# Reading the interface between an antibody and a DUF4240 protein

The starting design is an antibody Fv set against a largely helical face of a DUF4240 domain-containing protein from Cellulomonas composti.

Target sequence, possibly a single domain: MTLDSEPPATLADFLPQFREYLGMYVPRCTYLSVCAFVAGYRWGAKDDTLGDFSEWMSERVATRPELGWPWLVLCELYPADELPDPVAFTDEQDAQAIEVLFGLLFDYYGISESTH

Starting Fv: VH: EVQLQQSGPELVQPGASVKISCKTSGYTFTKFAIHWVKQSHGKSLEWIGGIYIRHDNTSYKQSFKDKATLTVDKSSSTAYMELNSLTSEDSAVYYCATTTFDYWGQGTLVTVSA VL: DILLTQSPAILSVSPGERVSFSCRASQSVNYQLHWFQQRINGSPRLLIEYASVLKSGIPSRFSGSGSGTDFTLTINSVESEDIADYYCQQRYSTPFTFGSGTKLEIK

Here is the predicted structure of the unmutated complex.
Amino acid sequence: MTLDSEPPATLADFLPQFREYLGMYVPRCTYLSVCAFVAGYRWGAKDDTLGDFSEWMSERVATRPELGWPWLVLCELYPADELPDPVAFTDEQDAQAIEVLFGLLFDYYGISESTH
Amino acid sequence: EVQLQQSGPELVQPGASVKISCKTSGYTFTKFAIHWVKQSHGKSLEWIGGIYIRHDNTSYKQSFKDKATLTVDKSSSTAYMELNSLTSEDSAVYYCATTTFDYWGQGTLVTVSA
Amino acid sequence: DILLTQSPAILSVSPGERVSFSCRASQSVNYQLHWFQQRINGSPRLLIEYASVLKSGIPSRFSGSGSGTDFTLTINSVESEDIADYYCQQRYSTPFTFGSGTKLEIK
Repeated sequence: MTLDSEPPATLADFLPQFREYLGMYVPRCTYLSVCAFVAGYRWGAKDDTLGDFSEWMSERVATRPELGWPWLVLCELYPADELPDPVAFTDEQDAQAIEVLFGLLFDYYGISESTH
Repeated sequence: EVQLQQSGPELVQPGASVKISCKTSGYTFTKFAIHWVKQSHGKSLEWIGGIYIRHDNTSYKQSFKDKATLTVDKSSSTAYMELNSLTSEDSAVYYCATTTFDYWGQGTLVTVSA
Repeated sequence: DILLTQSPAILSVSPGERVSFSCRASQSVNYQLHWFQQRINGSPRLLIEYASVLKSGIPSRFSGSGSGTDFTLTINSVESEDIADYYCQQRYSTPFTFGSGTKLEIK
């Protein structure tokens, strides 16, 4: 394996570009693909600034603290005991869930502008 | 239960400063943002800025960058907004609100009169 | 800055009627459009998040729809307690902005 030809960017620095140009980074703009990319970005870049996003989400969604952050994000859209299967999301369900995820990530990192 | 309790009304002279407090309870203060919103009499709501305590970051609407200063005291779970160089145009009710605007303080009336 | 235009400025309806509030954004805010109620002498109260998600404790007669630039808040059957000002808010980008509001009156 070779090192990337450019310095690693933190997830926080990348998120505005990711939201703006989502289709360039994921082959399908589905909620699960975006979640997988965010998780993979953290591991690939060894970026610890995502830190305790799951814990941050657990405090927001106190009724289901055992869930991982992808499911906790869905609790912002659906009743916590009636979460739909995101594999079966319509395009509209995916788009709304993705926007909620970005909104929560921006709040978590304190991102004040749509681009950096 | 999440609660935001703001300081009481202020009657001040033009040119003075005022510092409004927003004491929070019922959640982990340092993990979430506090936003401040202005509402002039009979007018809509205007976002002033937000303080993102976890990341030690503050964002302001451009028109408020030289007017408002947002700070926090983590030990007392209290957010503050200071308004400087007050004019009659600063007379309004000022609200604090949580990260997603789901909880709001009761509002603080600031009246600037000569 | 993203301008939110609410129309009409005043809605005057009878109890039990269906009423709709319009909010139009000057550019797409995707689903980052939220609705607030403010009764006289009260703080704003979040009703609807992400265009269509009803907040816990809000009566089911309230609903929201739309995405992108055109959004609607609907009260299926207006009650006297619904007399208030209603605001839309976008949180797609900073500065966060609110619409100018629609006042609901009961005849």

Numbering is sequential along each chain. Antibody residues are marked VH or VL, and unmarked residues are the target's.

VH CDR-H1 lies against the helix bearing Glu55, Trp56, Glu59 and Arg60. CDR-H2 reaches Asp52 and the stretch from Tyr108 to Gly110, while CDR-H3 meets Asp107. The VL loops cover Ala95, Gln96, Glu99 and Val100, extending to Arg19 and Leu77.

Every structure and binding change here is a computer's prediction, not an observation. Each step mutates the parent, meaning the best design so far, and is compared with it.

## 1. What does VH K31R + T99N + T100P do?

The combination is predicted to impair binding, and the parent stays. In CDR-H1, VH Arg31 keeps the lysine's salt bridges to Glu55 and Glu59 and adds packing against Trp56. In CDR-H3, VH Asn99 gains a hydrogen bond to Asp107, and VH Pro100 rests on Arg60. These gains don't explain the decline, though proline may constrain the loop.

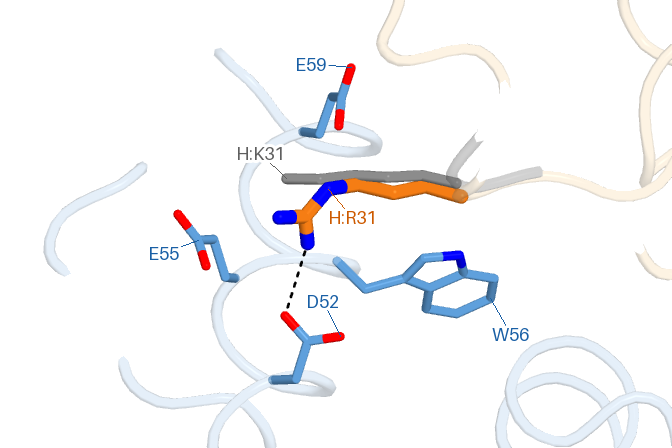
VH K31R beside Asp52, Glu55, Trp56 and Glu59, with the old side chain gray, the new one orange and target residues blue. These views use one predicted model apiece and draw its polar contacts as dashes; the text goes by what most predictions agree on, which may be fewer bonds.

## 2. How does VH N57P + VL S52D fare?

Predicted binding is greatly reduced, and the pair is dropped. In the parent, VH Asn57 in CDR-H2 hydrogen-bonds to the Gly110 backbone, and VL Ser52 in CDR-L2 to Gln96. The mutant has no reliable pose. Proline cannot donate a hydrogen bond and aspartate brings negative charge to an acidic surface, so either could be responsible.

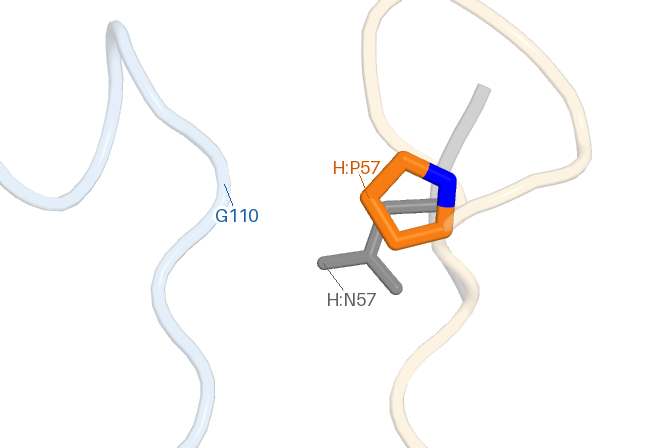
VH N57P near Gly110, with the variant laid onto the parent's pose.

## 3. What follows from VH S59H?

This mutation is predicted to be very harmful and is not kept. VH Ser59 in CDR-H2 only grazes Ser112, and with histidine there the complex cannot be placed with confidence. So marginal a contact doesn't explain the size of the loss.

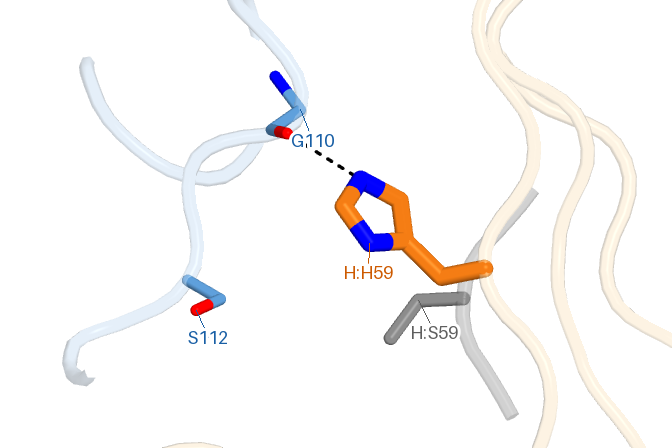
VH S59H near Gly110 and Ser112.

## 4. What is the effect of VL Y50K?

It is predicted to impair binding severely, so tyrosine stays. VL Tyr50 in CDR-L2 lies against Val100 and hydrogen-bonds to Gln96 through its own backbone. The lysine variant's pose is uncertain. A flexible, charged chain is probably a poor substitute for a ring covering nonpolar surface.

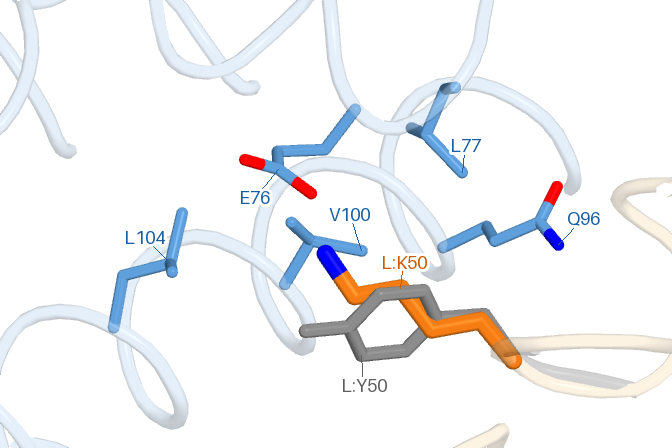
VL Y50K overlaid on the parent's pose, with Glu76, Leu77, Gln96, Val100 and Leu104.

## 5. What happens with VH H55R + VL Q32L?

Predicted binding falls sharply, and the parent stands. VH His55 in CDR-H2 had packed against Tyr108 and Tyr109 and hydrogen-bonded to the Tyr108 backbone. VL Gln32 in CDR-L1 had touched Glu99. Leucine may suit that charged neighbor less well, but no dependable pose emerges and the two mutations cannot be separated.

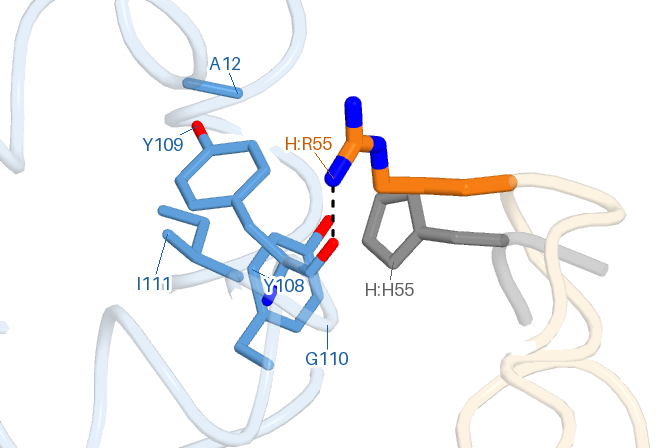
VH H55R with Ala12, Tyr108, Tyr109, Gly110 and Ile111.

## 6. How does VH H55F + S59L + VL V53Y compare?

The trio is predicted to be harmful and is set aside. VH Phe55 packs against Thr49, Tyr108 and Tyr109 but cannot make histidine's hydrogen bond, while VH Leu59 just brushes Gly110. In CDR-L2, VL Tyr53 keeps valine's contact with Leu77, reaches Glu76 and hydrogen-bonds to Gln96.

Elsewhere, VH Thr28 loses its backbone bond to Glu59, VL Tyr31 leaves Ala95, and VL Gln32 leaves Glu99. The added bulk may shift the whole fit.

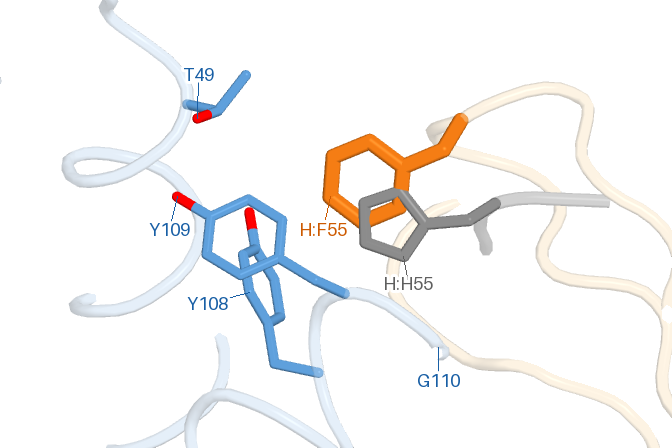
VH H55F among Thr49, Tyr108, Tyr109 and Gly110.

## 7. What comes of VL Y31W + Q32G?

Predicted binding is much reduced, and neither mutation is retained. In the parent's CDR-L1, VL Tyr31 covers Ala95 and Gln96 while VL Gln32 meets Glu99. The mutant lacks a convincing pose. Tryptophan may crowd the helix, or glycine may remove support and loosen the loop.

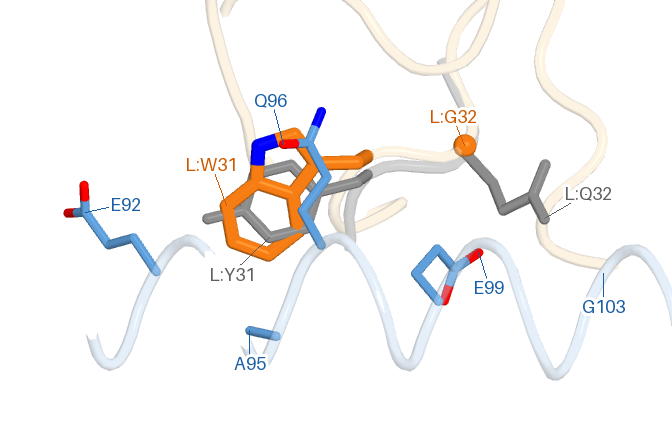
VL Y31W + Q32G with Glu92, Ala95, Gln96, Glu99 and Gly103.

## 8. What does VL R91Q do?

It is predicted to impair binding greatly, so arginine remains. VL Arg91 in CDR-L3 makes only glancing contact with Asp107, yet the glutamine variant has no trustworthy pose. Opposite charges attract even without close contact, which may be what neutral glutamine gives up.

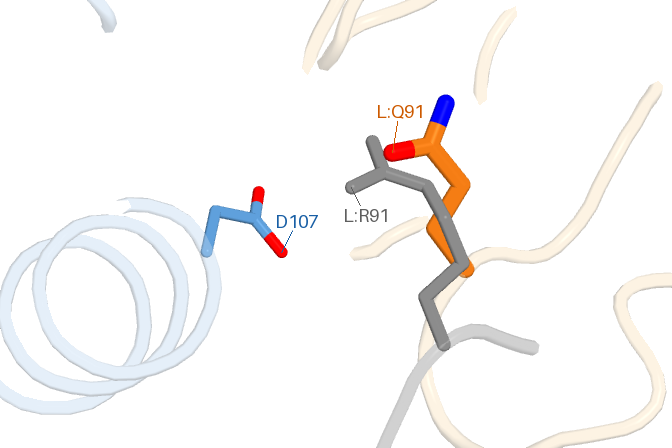
VL R91Q near Asp107.

## 9. What is the effect of VL S52T?

Predicted binding is improved, and this design becomes the parent. VL Thr52 makes the same hydrogen bond to Gln96 as serine did, so the contacts alone don't explain the gain. Threonine's extra methyl group may help hold the hydroxyl in position.

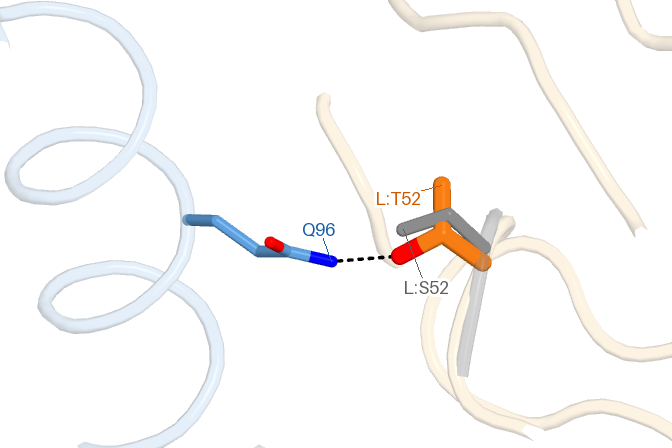
VL S52T beside Gln96.

## 10. How does VH Y27S fare?

The mutation is predicted to be harmful and is discarded. Both tyrosine and serine at this CDR-H1 position hardly reach Glu59, but their neighbors change. VH Thr28 loses both hydrogen bonds to Glu59, and VH Phe32 leaves Trp56.

New contacts from VH Lys31 to Glu59, VH Thr99 to Trp56 and VH Thr100 to Arg60 apparently don't compensate. The ring probably supports the loop's shape.

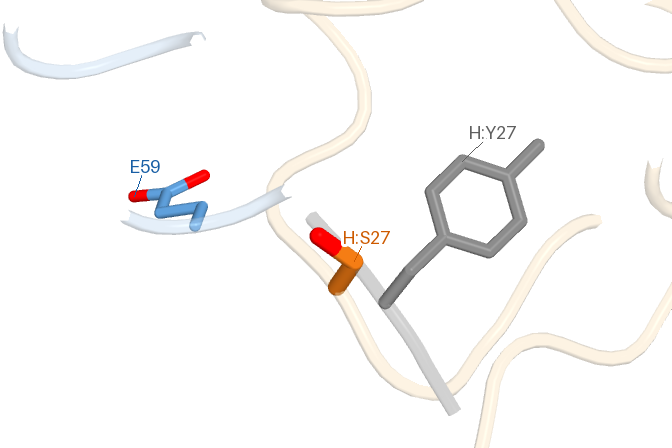
VH Y27S near Glu59.

## 11. What happens with VH K31G?

Predicted binding drops steeply, and the parent is unchanged. VH Lys31 had formed salt bridges with Glu55 and Glu59 and a backbone hydrogen bond to Trp56. Glycine keeps none of these and merely skims Tyr108.

VH Phe32 also leaves Arg60, VL Asn30 leaves Glu99, and VL Tyr92 loses its backbone bond to Arg19. A long, positive side chain here seems to anchor the wider interface.

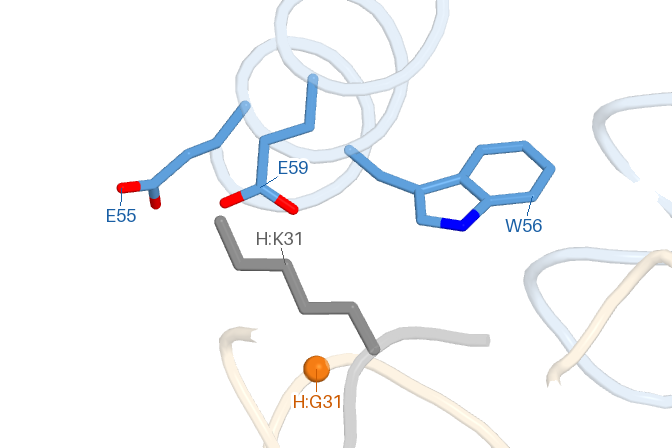
VH K31G with Glu55, Trp56 and Glu59.

## 12. What follows from VH S59L + VL Q32K + V53N?

Together they are predicted to be very harmful, and none is carried forward. The parent's VH Ser59 grazes Ser112, VL Gln32 meets Glu99, and VL Val53 rests on Leu77. Lysine might seem a good match for Glu99, but no reliable pose shows them pairing. Polar asparagine beside Leu77 is one possible cost among the three.

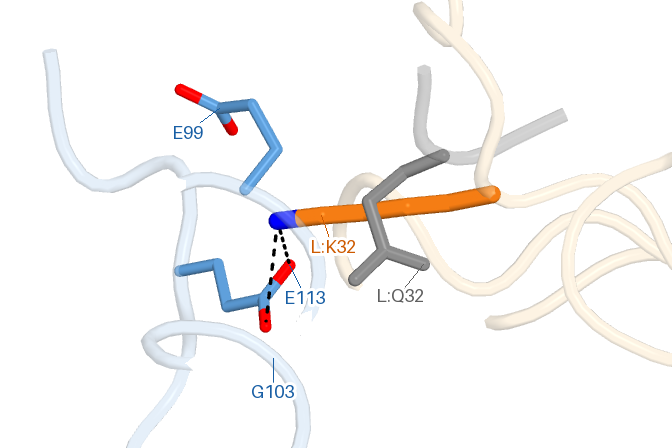
VL Q32K with Glu99, Gly103 and Glu113.

## 13. How does VL V53L + T94V compare?

The pair is predicted to impair binding severely and is dropped, with its pose unresolved. In this parent, VL Thr94 in CDR-L3 touches Ser112 and hydrogen-bonds to its backbone. Valine has a similar shape but lacks the hydroxyl. Leucine may also fit against Leu77 less well than VL Val53 does.

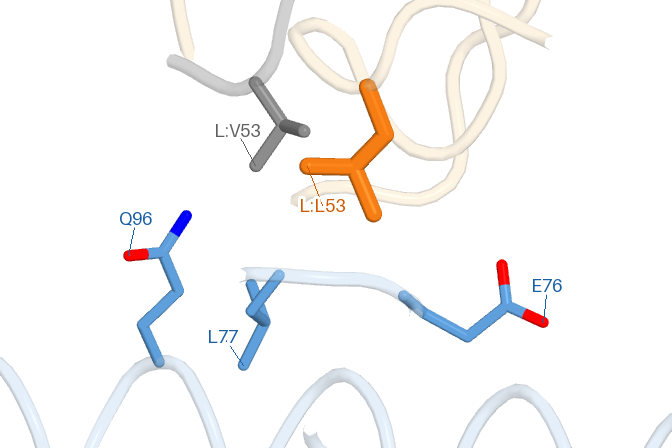
VL V53L with Glu76, Leu77 and Gln96.

## 14. What does VH K31R + F32Y do?

This pair is predicted to improve binding, giving a new parent. VH Arg31 keeps both salt bridges and the backbone bond, and adds packing against Trp56. VH Tyr32 preserves the ring's contacts with Trp56, Glu59 and Arg60 while gaining a hydrogen bond to the Trp56 backbone.

VH Thr99 now touches Trp56 too, and VH Thr100 hydrogen-bonds to Arg60. Both mutations plausibly extend an existing fit, but neither is tested alone. K31R also appears in the losing combination of step 1.

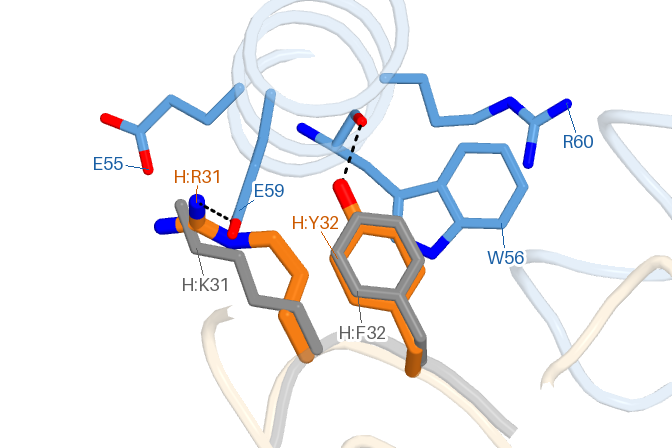
VH K31R + F32Y against Glu55, Trp56, Glu59 and Arg60.

## 15. What comes of VH H55R + T58I + S59H?

The three CDR-H2 mutations are predicted to be helpful, and all pass into the parent. VH Arg55 keeps contact with Tyr109 but gives up histidine's packing and hydrogen bond with Tyr108. VH position 58 has no lasting target contact before or after. VH His59 hydrogen-bonds to the Gly110 backbone and lies against Ser112, while VH Arg31 loses its packing with Glu55.

S59H fared badly alone in step 3, as did the pair containing H55R in step 5. The benefit therefore seems to depend on this combination or on the changed parent.

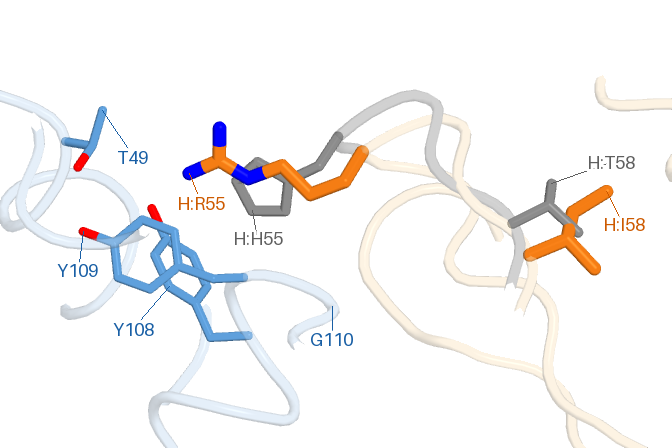
VH H55R + T58I with Thr49, Tyr108, Tyr109 and Gly110.

## 16. What happens with VH Y32F + VL Q32P?

Predicted binding is greatly reduced, so the parent holds. VH Phe32 keeps the ring contacts but loses the hydrogen bond to the Trp56 backbone. VL Pro32 still touches Glu99, yet a salt bridge that VL Arg91 makes with Asp107 in this parent disappears. The missing hydroxyl, a proline-distorted CDR-L1, or both could be at fault.

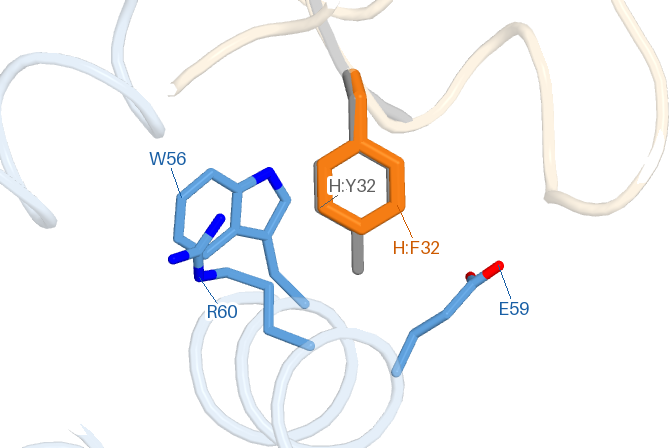
VH Y32F with Trp56, Glu59 and Arg60.

## 17. How does VH Y52F + R54K + VL R91N fare?

The set is predicted to be very harmful and is not adopted. In the parent's CDR-H2, VH Tyr52 lies against Asp107 and Gly110, and VH Arg54 forms a salt bridge with Asp52 and a hydrogen bond with Tyr108. The mutant cannot be placed reliably. Removing the charge of VL Arg91 from beside Asp107 echoes step 8, though the two conservative VH mutations may contribute.

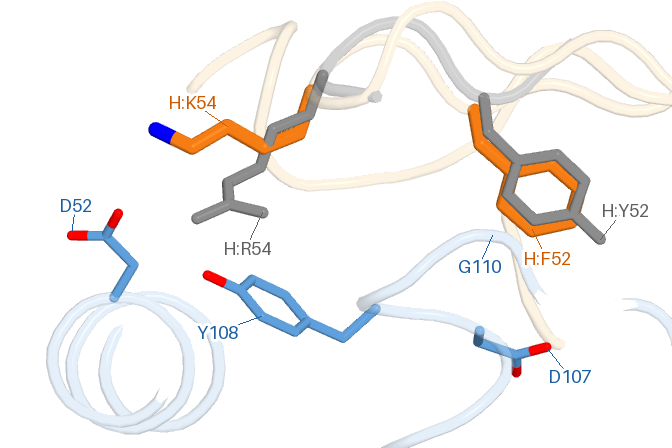
VH Y52F + R54K with Asp52, Asp107, Tyr108 and Gly110.

## 18. What is the effect of VH Y32N + T99Y?

It is predicted to impair binding greatly, and the parent is kept. VH Asn32 makes no persistent contact, giving up tyrosine's packing and hydrogen bond. VH Tyr99 reaches beyond Asp107 to Trp56 and Arg60, VH Thr100 packs against Arg60, and VH Asn57 gains a bond to the Tyr109 backbone.

However, VL Tyr31 leaves Glu99, and the salt bridge from VL Arg91 to Asp107 is lost. A ring in CDR-H3 apparently does not replace the one in CDR-H1.

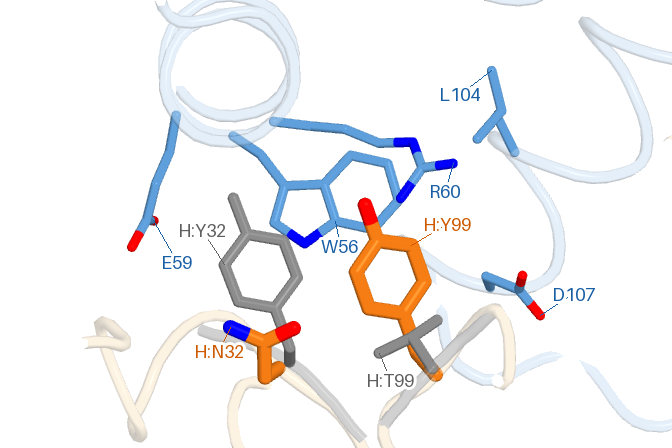
VH Y32N + T99Y with Trp56, Glu59, Arg60, Leu104 and Asp107.

## The resulting design

The best design is that of step 15, carrying VH K31R + F32Y + H55R + T58I + S59H and VL S52T. Its predicted binding is greatly improved over the start, and its interface is modelled with confidence.

Final Fv: VH: EVQLQQSGPELVQPGASVKISCKTSGYTFTRYAIHWVKQSHGKSLEWIGGIYIRRDNIHYKQSFKDKATLTVDKSSSTAYMELNSLTSEDSAVYYCATTTFDYWGQGTLVTVSA VL: DILLTQSPAILSVSPGERVSFSCRASQSVNYQLHWFQQRINGSPRLLIEYATVLKSGIPSRFSGSGSGTDFTLTINSVESEDIADYYCQQRYSTPFTFGSGTKLEIK

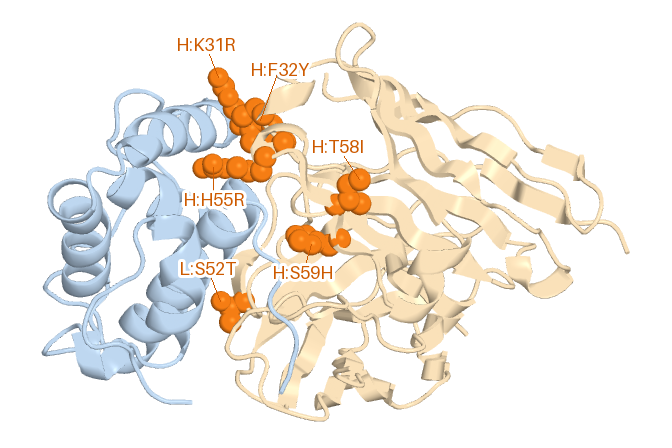
The final complex, with the target pale blue, the antibody pale orange and side chains that differ from the start as orange spheres.

## What this target wants from a binder

The predictions favor positive side chains facing the target's acids: VH Arg31 at Glu59, VH Arg54 at Asp52 and VL Arg91 at Asp107. Single mutations support the need for charge at VH 31 and VL 91, while VH 54 is changed only in combination.

They also favor aromatic rings, with VH Tyr32 on Trp56 and Arg60, VL Tyr50 on Val100, and VH Tyr27 apparently bracing CDR-H1. Small hydroxyl side chains suit the polar contacts of VL Thr52 with Gln96, VH Thr28 with Glu59 and VL Thr94 with Ser112. The Gly110 backbone takes hydrogen bonds from VH Asn57 and VH His59, although that histidine is favored only alongside other mutations.

The predictions argue against neutralizing those positive anchors, replacing the rings with small or flexible side chains, or adding bulk at the expense of existing contacts. Every variant that introduces a proline or alters VL Gln32 or VL Val53 also fares worse, but each carries several mutations, so those cautions are less certain.